# Substitutions in a minibinder against a putative 3-mercaptopyruvate sulfurtransferase

The target is a putative 3-mercaptopyruvate sulfurtransferase from Pseudomonadota, or possibly one domain of it.

Target sequence: MTLLDARALPRFRGEVEPLDPVAGHIPGAQCATFTENLDAQGRFLTPAQLQERFATLLGSRPASDLVAYCGSGVTACHNLFALCLAGYPLAPLYAGSWSEWITQPERPVAVGD

Starting binder: ISEEYLVEFDSDKTPEEVFEKLKKVMKRMIRRFEKQSKGGNSKRLKQMKKERKQLIKQMKEYLKEEREQDDNDNQ

Predicted structure:
């Protein structure tokens, strides 16, 4: 399972957390900030550009192992649409995302990269 | 990850079909959060609604541009 976290890098790293009582990310997740799916004019990157972006994020990992999440599940949908445009299969969505993950204090938390 | 929070998708959908599904999924997640919070986290609820509106706008713009490009290529 390869988790893609759509949140901004400072939230992913645990440096800031404006919405949840616990900062950080799910251990093993990759930061895939959703605004990076867009160009400087706020339009989606081309399918070729998105394919290159996700290939770089995955490295040698198979796309079939992806699961998308974020803070609340909403911005993870941006990564799902971008994956579709890039020609990848749609990953499952962890709809509870970070806000649900942290409701169980025994669940591990990572910070940093 | 709990199965009740995992949403899975058909892999053979067009971008337009994916967009329509994602609109519904986001709306459902916002409704679920609103019920579970019982008014206790209005900041997050406002953020979720704002994010959905933003994402819909960006996805709609892509789909509109794709149609216009196809129409021009057919001229």
């Amino acid at each position: 399972m390869t988790l893609l976290d759509a949140r901004a890098l400072p939230r992913f790293r645990g440096e800031v957390e404006p919405l949840d009582p616990v900062a950080g990310h799910i251990p093993g997740a990759q930061c895939a900030t959703f605004t990076e799916n867009l160009d400087a004019q706020g339009r989606f990157l081309t399918p070729a550009q998105l394919q290159e972006r996700f290939a770089t994020l995955l490295g040698s990992r198979p796309a079939s192992d992806l699961v998308a999440y974020c803070g609340s599940g909403v911005t993870a949908c941006h990564n799902l649409f971008a994956l579709c445009l890039a020609g990848y299969p749609l990953a499952p969505l962890y709809a509870g995302s970070w806000s649900e993950w942290i409701t169980q204090p025994e669940r591990p938390v990572a910070v940093g990269d | 990850i709990s199965e009740e929070y995992l949403v899975e998708f058909d892999s053979d959908k067009t971008p337009e079909e994916v967009f329509e599904k994602l609109k519904k999924v986001m709306k459902r997640m916002i409704r679920r959060f609103e019920k579970q919070s019982k008014g206790g986290n209005s900041k997050r609820l406002k953020q979720m609604k704002k994010e959905r509106k933003q994402l819909i706008k960006q996805m709609k713009e892509y789909l509109k541009e794709e149609r216009e490009q196809d129409d021009n290529d057919n001229q």

All structures and outcomes here were predicted by computer, and none has been tested experimentally.

## The face of helix 2

The first variant was Q58->M/Y62->I/E65->F, in the binder's second helix. Q58 had touched target L38 and hydrogen-bonded to H78, Y62 had covered target F44, F81 and L85, and E65 had formed a salt bridge with target R43. The variant was predicted to bind more weakly than the start. M58 gained target F44 but lost the hydrogen bond, I62 kept only F81, and F65 made no lasting contact. Losing polar pairings and aromatic coverage together probably explained the decline.

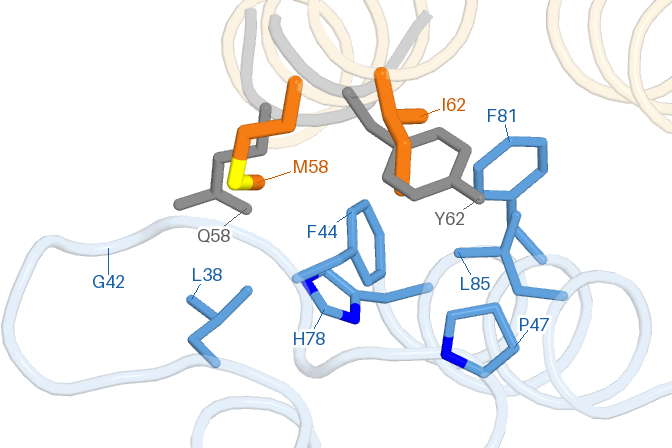
Q58->M and Y62->I near target L38, F44, H78 and F81, with old side chains in gray, new ones in orange and target residues in blue. Here and below, any dashes link polar atoms that lie close in one sampled model; some don't hold up in repeat predictions, and the text doesn't count them.

E51->Q/L55->F/Y62->F also changed the starting design. E51 had rested on target V74 and T75, L55 on those residues plus C77 and H78, and Y62 on the F44 patch. Predicted binding was weaker. Q51 kept only target T75, F55 traded V74 and T75 for F44 and F81, and F62 lost F81. The binder's E65 salt bridge also disappeared, suggesting that the bulkier residue at 55 may have reseated the helix.

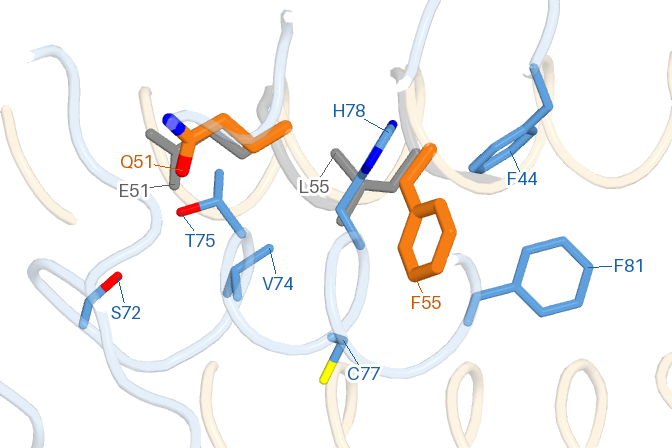
L55->F and E51->Q beside target F44, V74, T75, H78 and F81.

## The N-terminal loop and both helices

In L6->M/K13->M/R44->K, loop residue L6 had touched target P92, while K13 had only grazed C84. R44, in helix 2, had met target L19 and S72 and paired with D20, but lay near the positive charge of target R11. This variant was predicted to bind more tightly and became the running best. M6 extended to target V67, L93 and Y94, while M13 remained peripheral. K44 kept the salt bridge, hydrogen-bonded to target S99 and no longer approached R11. Broader packing or reduced repulsion could have helped, but no substitution was tested alone.

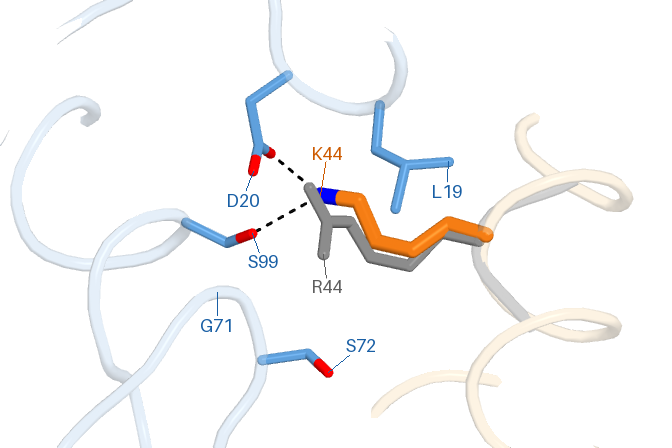
R44->K near target L19, D20, S72 and S99.

Next came P15->W/R52->T/M59->L. P15, in helix 1, had sat against target F81, C84 and L85, R52 had brushed V74, and M59 had contacted F44 and F81. The model predicted much weaker binding than for the running best. All three replacements kept the same partners, so their contacts did not explain the drop. Binder M6, F9 and V18 each lost contact elsewhere, perhaps because a large tryptophan in place of a compact proline displaced its neighbours.

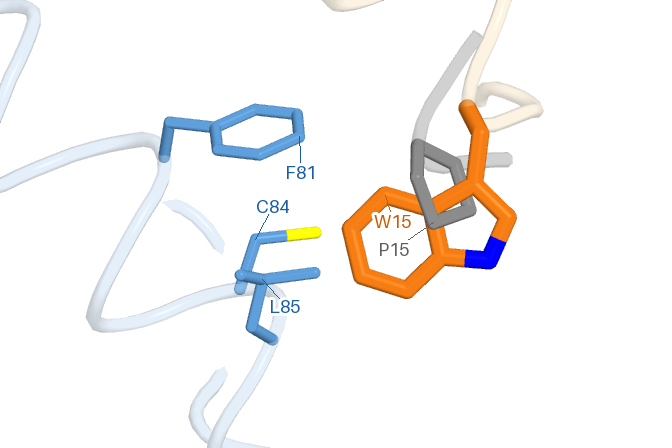
P15->W against target F81, C84 and L85.

M29->F/M59->F/Y62->M altered both helices. M29 had spanned target G73, V74, L93 and A95, while M59 and Y62 had shared target F44 and F81. The combination was predicted to bind more weakly. F29 retained only target A95, whereas F59 added H78 and M62 kept tyrosine's partners. A rigid ring may have fitted poorly at 29, although contacts in the other helix could also have changed in quality.

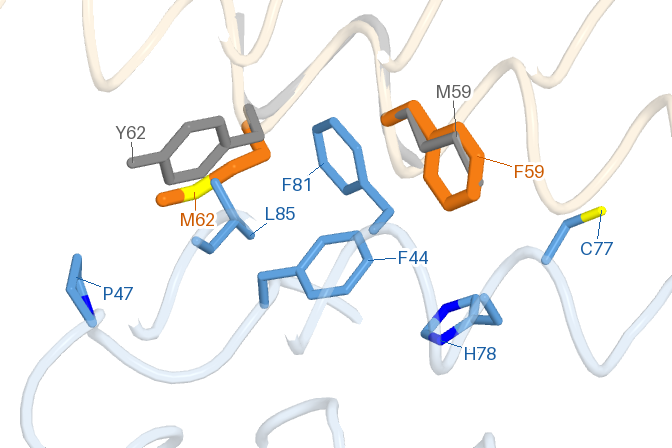
Y62->M and M59->F near target F44, H78, F81 and L85.

## The loop along target L90 to A95, and other edges

Y5->D/M6->F/K44->Q replaced a tyrosine that had touched target Y94, G96 and E100 and formed a backbone hydrogen bond with A95. M6 had lain along target P92 to Y94, and K44 had paired with target D20. Predicted binding was about the same. D5 kept only its packing on target Y94 and sat near the like charge of E100, F6 lost L93, and Q44 lost the salt bridge but still bonded to S99. These losses had surprisingly little net effect, which the contacts did not explain.

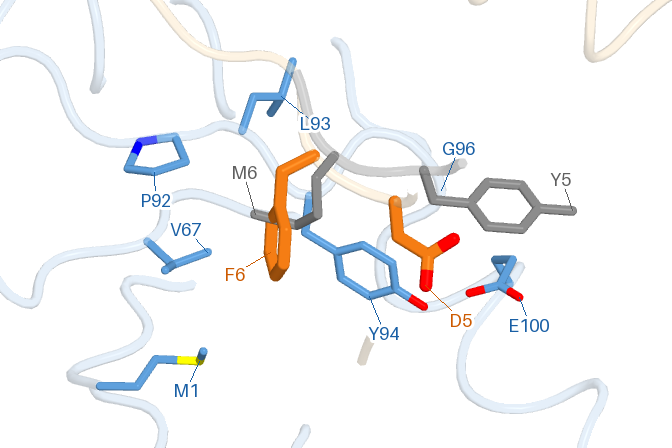
M6->F and Y5->D beside target V67, P92, Y94 and E100.

In V7->I/M29->L/K44->R, V7 had met target L93 through both packing and a backbone hydrogen bond. M29 had reached from target G73 to A95, and K44 had engaged L19, D20 and S99. The variant was predicted to bind about as tightly as the running best. I7 kept the backbone bond and added target A95, L29 lost V74 and L93, and R44 held D20 while bonding to the L19 backbone. Arginine's return without an evident penalty suggested that lysine alone had not driven the earlier gain.

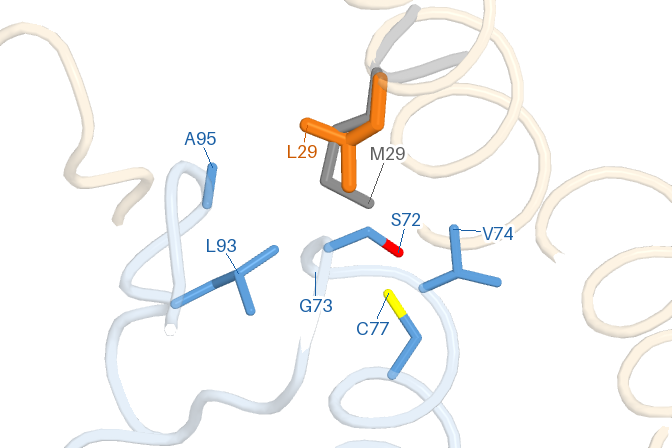
M29->L near target G73, V74, L93 and A95.

I1->G/S11->Q/E17->Q removed a terminal isoleucine that had leaned on target M1 and Y94. Neither S11 in the loop nor E17 in helix 1 had made persistent contact. Tighter binding was predicted, and this variant became the running best. G1 and Q17 stayed clear of the target, while the longer Q11 touched target L90 and hydrogen-bonded to its backbone. That bond was the most visible gain, but freeing the terminus or removing a negative charge could also have mattered.

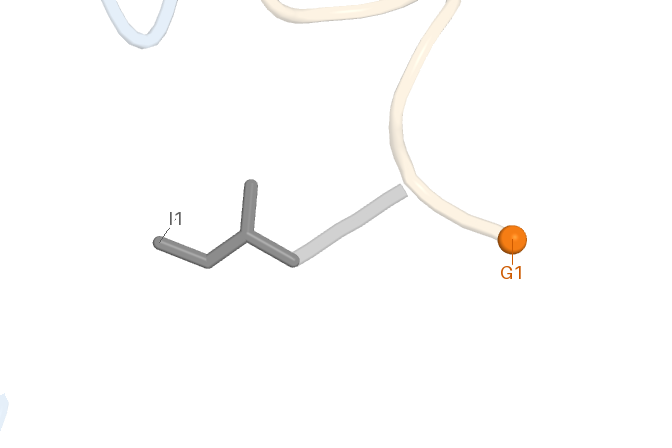
I1->G, with the old binder laid onto the new pose and no target residue close enough to be drawn.

E8->Y/Q11->M/E61->K changed E8, which had rested on target P92, and Q11, with its bond to target L90. E61, in helix 2, had no regular partner. The prediction was essentially unchanged. Y8 stayed on target P92, M11 lost contact, and K61 approached the similarly charged target R43. The Q11 hydrogen bond therefore appeared dispensable, at least in this combination.

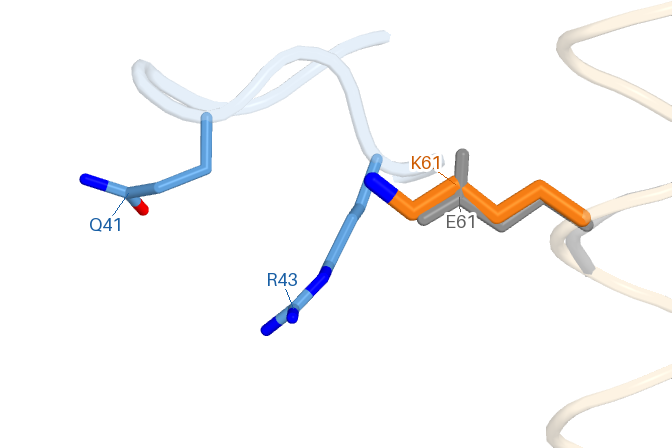
E61->K near target Q41 and R43.

## The helices over target V74 to L85

Q11->M/M26->L/Q58->W again replaced the glutamine bonded to target L90. M26 had contacted target V74 and C77, and Q58 had met L38 and H78. This variant was predicted to bind no more or less tightly overall. M11 only skimmed target P89, and L26 kept methionine's partners. W58 spread across target F34, L38, F44 and H78 and bonded to the G42 backbone, but binder L55 lost V74 and T75. The larger ring's gains may have been offset by these losses.

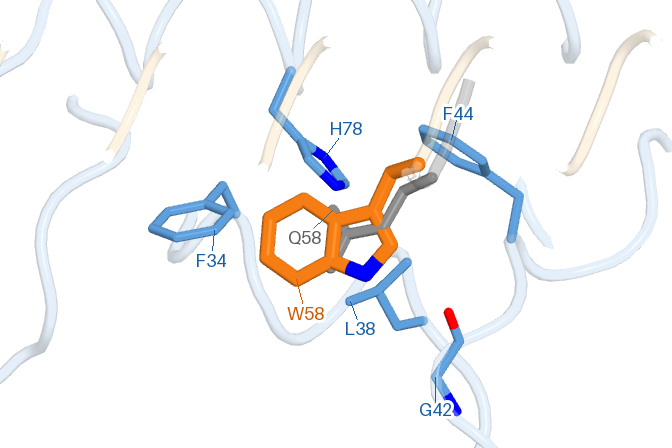
Q58->W among target F34, L38, G42, F44 and H78.

In L22->H/Y62->F/L63->G, L22 had nestled against target C77, L80 and F81. Y62 had covered target F44, F81 and L85, with L63 also on F81. The result was weaker predicted binding. H22 kept leucine's partners and bonded to the target C77 backbone, but F62 and G63 both lost F81. Placing a polar ring on a nonpolar surface may have been costly, and glycine could have loosened the helix as well as uncovering F81.

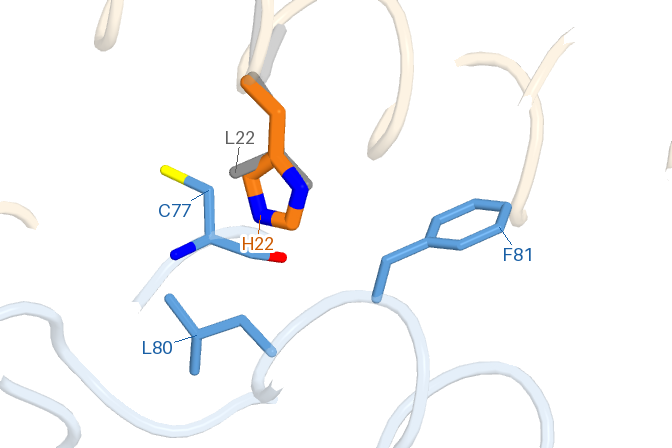
L22->H against target C77, L80 and F81.

L22->F/M26->R/E61->F changed adjacent turns of helix 1, where L22 had touched target C77, L80 and F81 and M26 had touched V74 and C77. E61 had remained unengaged. The variant was predicted to bind far more weakly. F22 kept only target C77, R26 bonded to the G73 backbone while still lying on V74 and C77, and F61 met R43. A partly buried charge beside a bulky ring plausibly cost more than the new hydrogen bond returned.

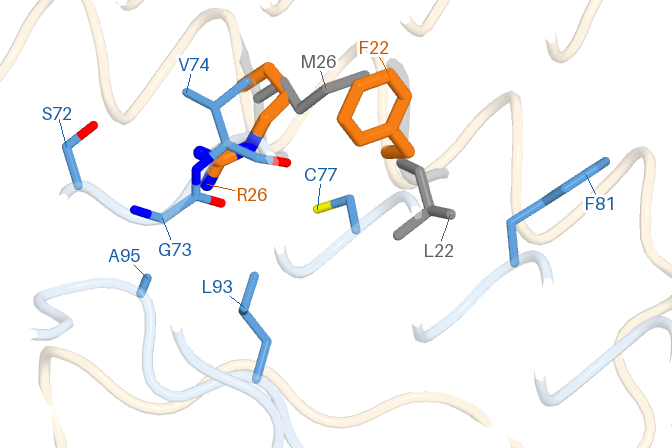
M26->R and L22->F near target G73, V74, C77 and F81.

E8->R/L22->V/E61->A shortened the leucine on target C77, L80 and F81, and replaced both the glutamate on target P92 and the unpartnered E61. Predicted binding held about level. R8 grazed target P92, A61 made no stable contact, and V22 kept only C77. Meanwhile, binder P15, V18 and F19 settled against target F81. A small nonpolar residue may have let its neighbours compensate in a way that phenylalanine had not.

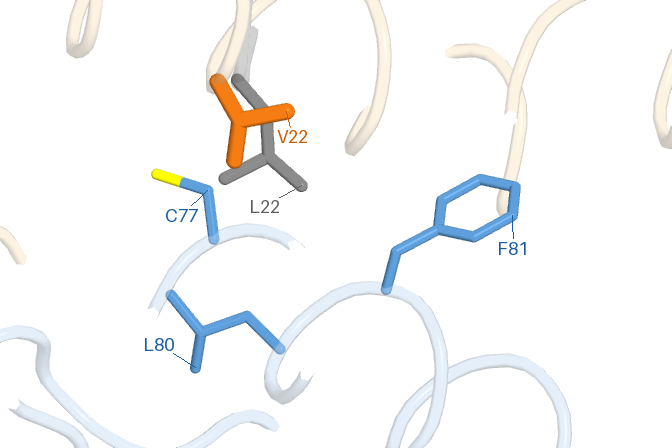
L22->V beside target C77, L80 and F81.

## Loop and helix contacts around target V74 and L93

In M6->I/Q54->T/E61->L, M6 had touched target L93 and Y94 in the running best, while Q54 and E61 had lacked consistent partners. There was no appreciable change in predicted binding. I6 kept target Y94, T54 stayed out of contact, and L61 just brushed R43. Position 6 seemed to accept several hydrophobic shapes, and the other two sites probably contributed little.

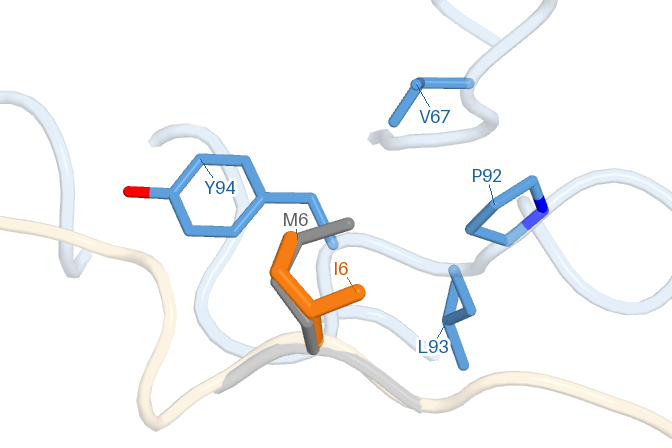
M6->I near target P92, L93 and Y94.

M13->E/I30->F/E51->I replaced M13 and I30, which had made only glancing contact with target L90 and V74, respectively, and E51, which had rested on T75. This variant was predicted to bind more weakly. E13 and F30 remained marginal, I51 drew back from target T75, and binder E8, F9 and M29 lost contacts. The cause was unclear, although both variants that replaced E51 had weaker predictions.

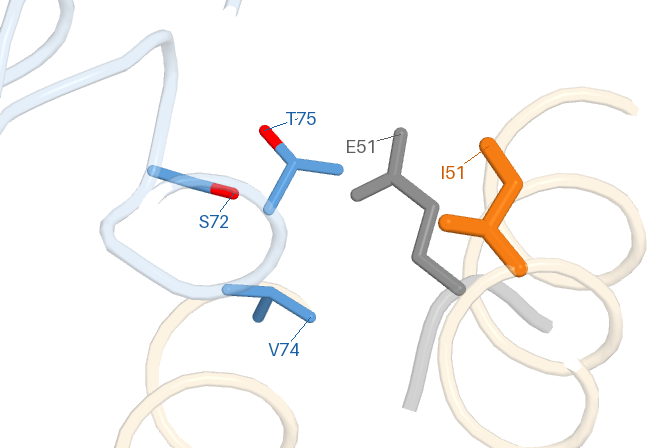
E51->I near target S72, V74 and T75.

In F9->M/F19->I/M48->E, loop residue F9 had lain against target L80, L90 and L93. F19 had skimmed target F81, and M48 had covered S72 and V74. Binding was again predicted to be weaker. M9 reached only target L90, I19 packed against F81, and E48 hydrogen-bonded to S72 while remaining on V74. Losing the ring among the leucines and putting a charge against valine were both plausible causes.

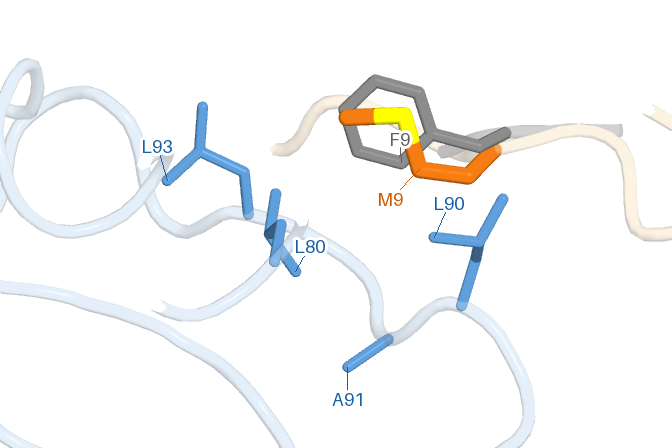
F9->M beside target L80, L90 and L93.

M6->F/E8->N/Q47->N changed residues that had touched target L93 and Y94, P92, and L19, respectively. The model predicted binding much like that of the running best. F6 retained target Y94, N8 made only light contact with P92, and N47 still reached L19. These positions appeared to be tolerant edges of the interface.

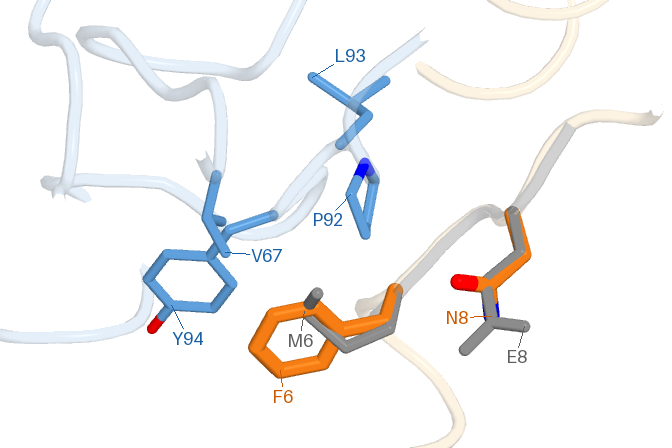
M6->F and E8->N near target P92, L93 and Y94.

## The interface as a whole

The best design overall carried L6->M/K13->M/R44->K and I1->G/S11->Q/E17->Q. It was predicted to bind far more tightly than the start, with a confidently modelled interface.

Final binder: GSEEYMVEFDQDMTPEQVFEKLKKVMKRMIRRFEKQSKGGNSKKLKQMKKERKQLIKQMKEYLKEEREQDDNDNQ

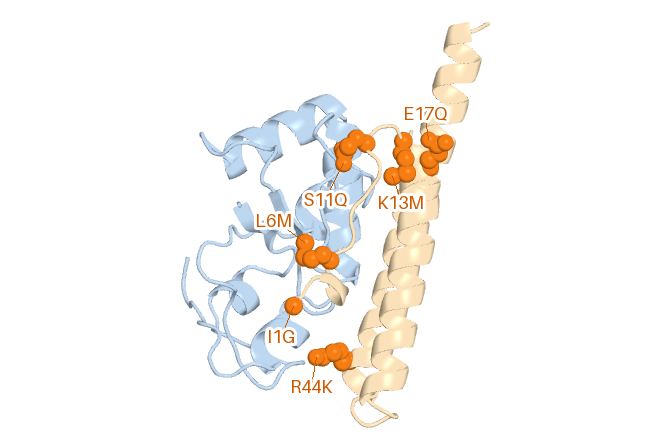
The final complex, with the target in pale blue, the binder in pale orange and side chains that differ from the start as orange spheres.

Because substitutions came in groups, preferences at single positions remain inferences. The predictions favored keeping a hydrophobic core over target V74, C77, L80, F81 and L85. In binder helix 1, that meant compact proline at 15, leucine or valine at 22, and methionine or leucine at 26 and 29. In helix 2, it meant retaining M48, E51, L55, M59 and L63, with Y62 across target F44 and F81. Every variant replacing Y62 was predicted to bind more weakly.

In the binder's loop, the predictions favored F9 against the target's leucines, a backbone hydrogen bond from position 7 to target L93, and a hydrophobic residue at 6. Position 44 accepted lysine, arginine or glutamine, all long hydrogen-bond donors, near target D20. Positions 8, 11 and 61 tolerated varied chemistry.

The changes to avoid, on these predictions, were new rings at binder 15, 22, 29 or 55, charges at 26 or 48, and glycine at 63. Extra hydrogen bonds within the core did not rescue variants that disturbed its nonpolar packing.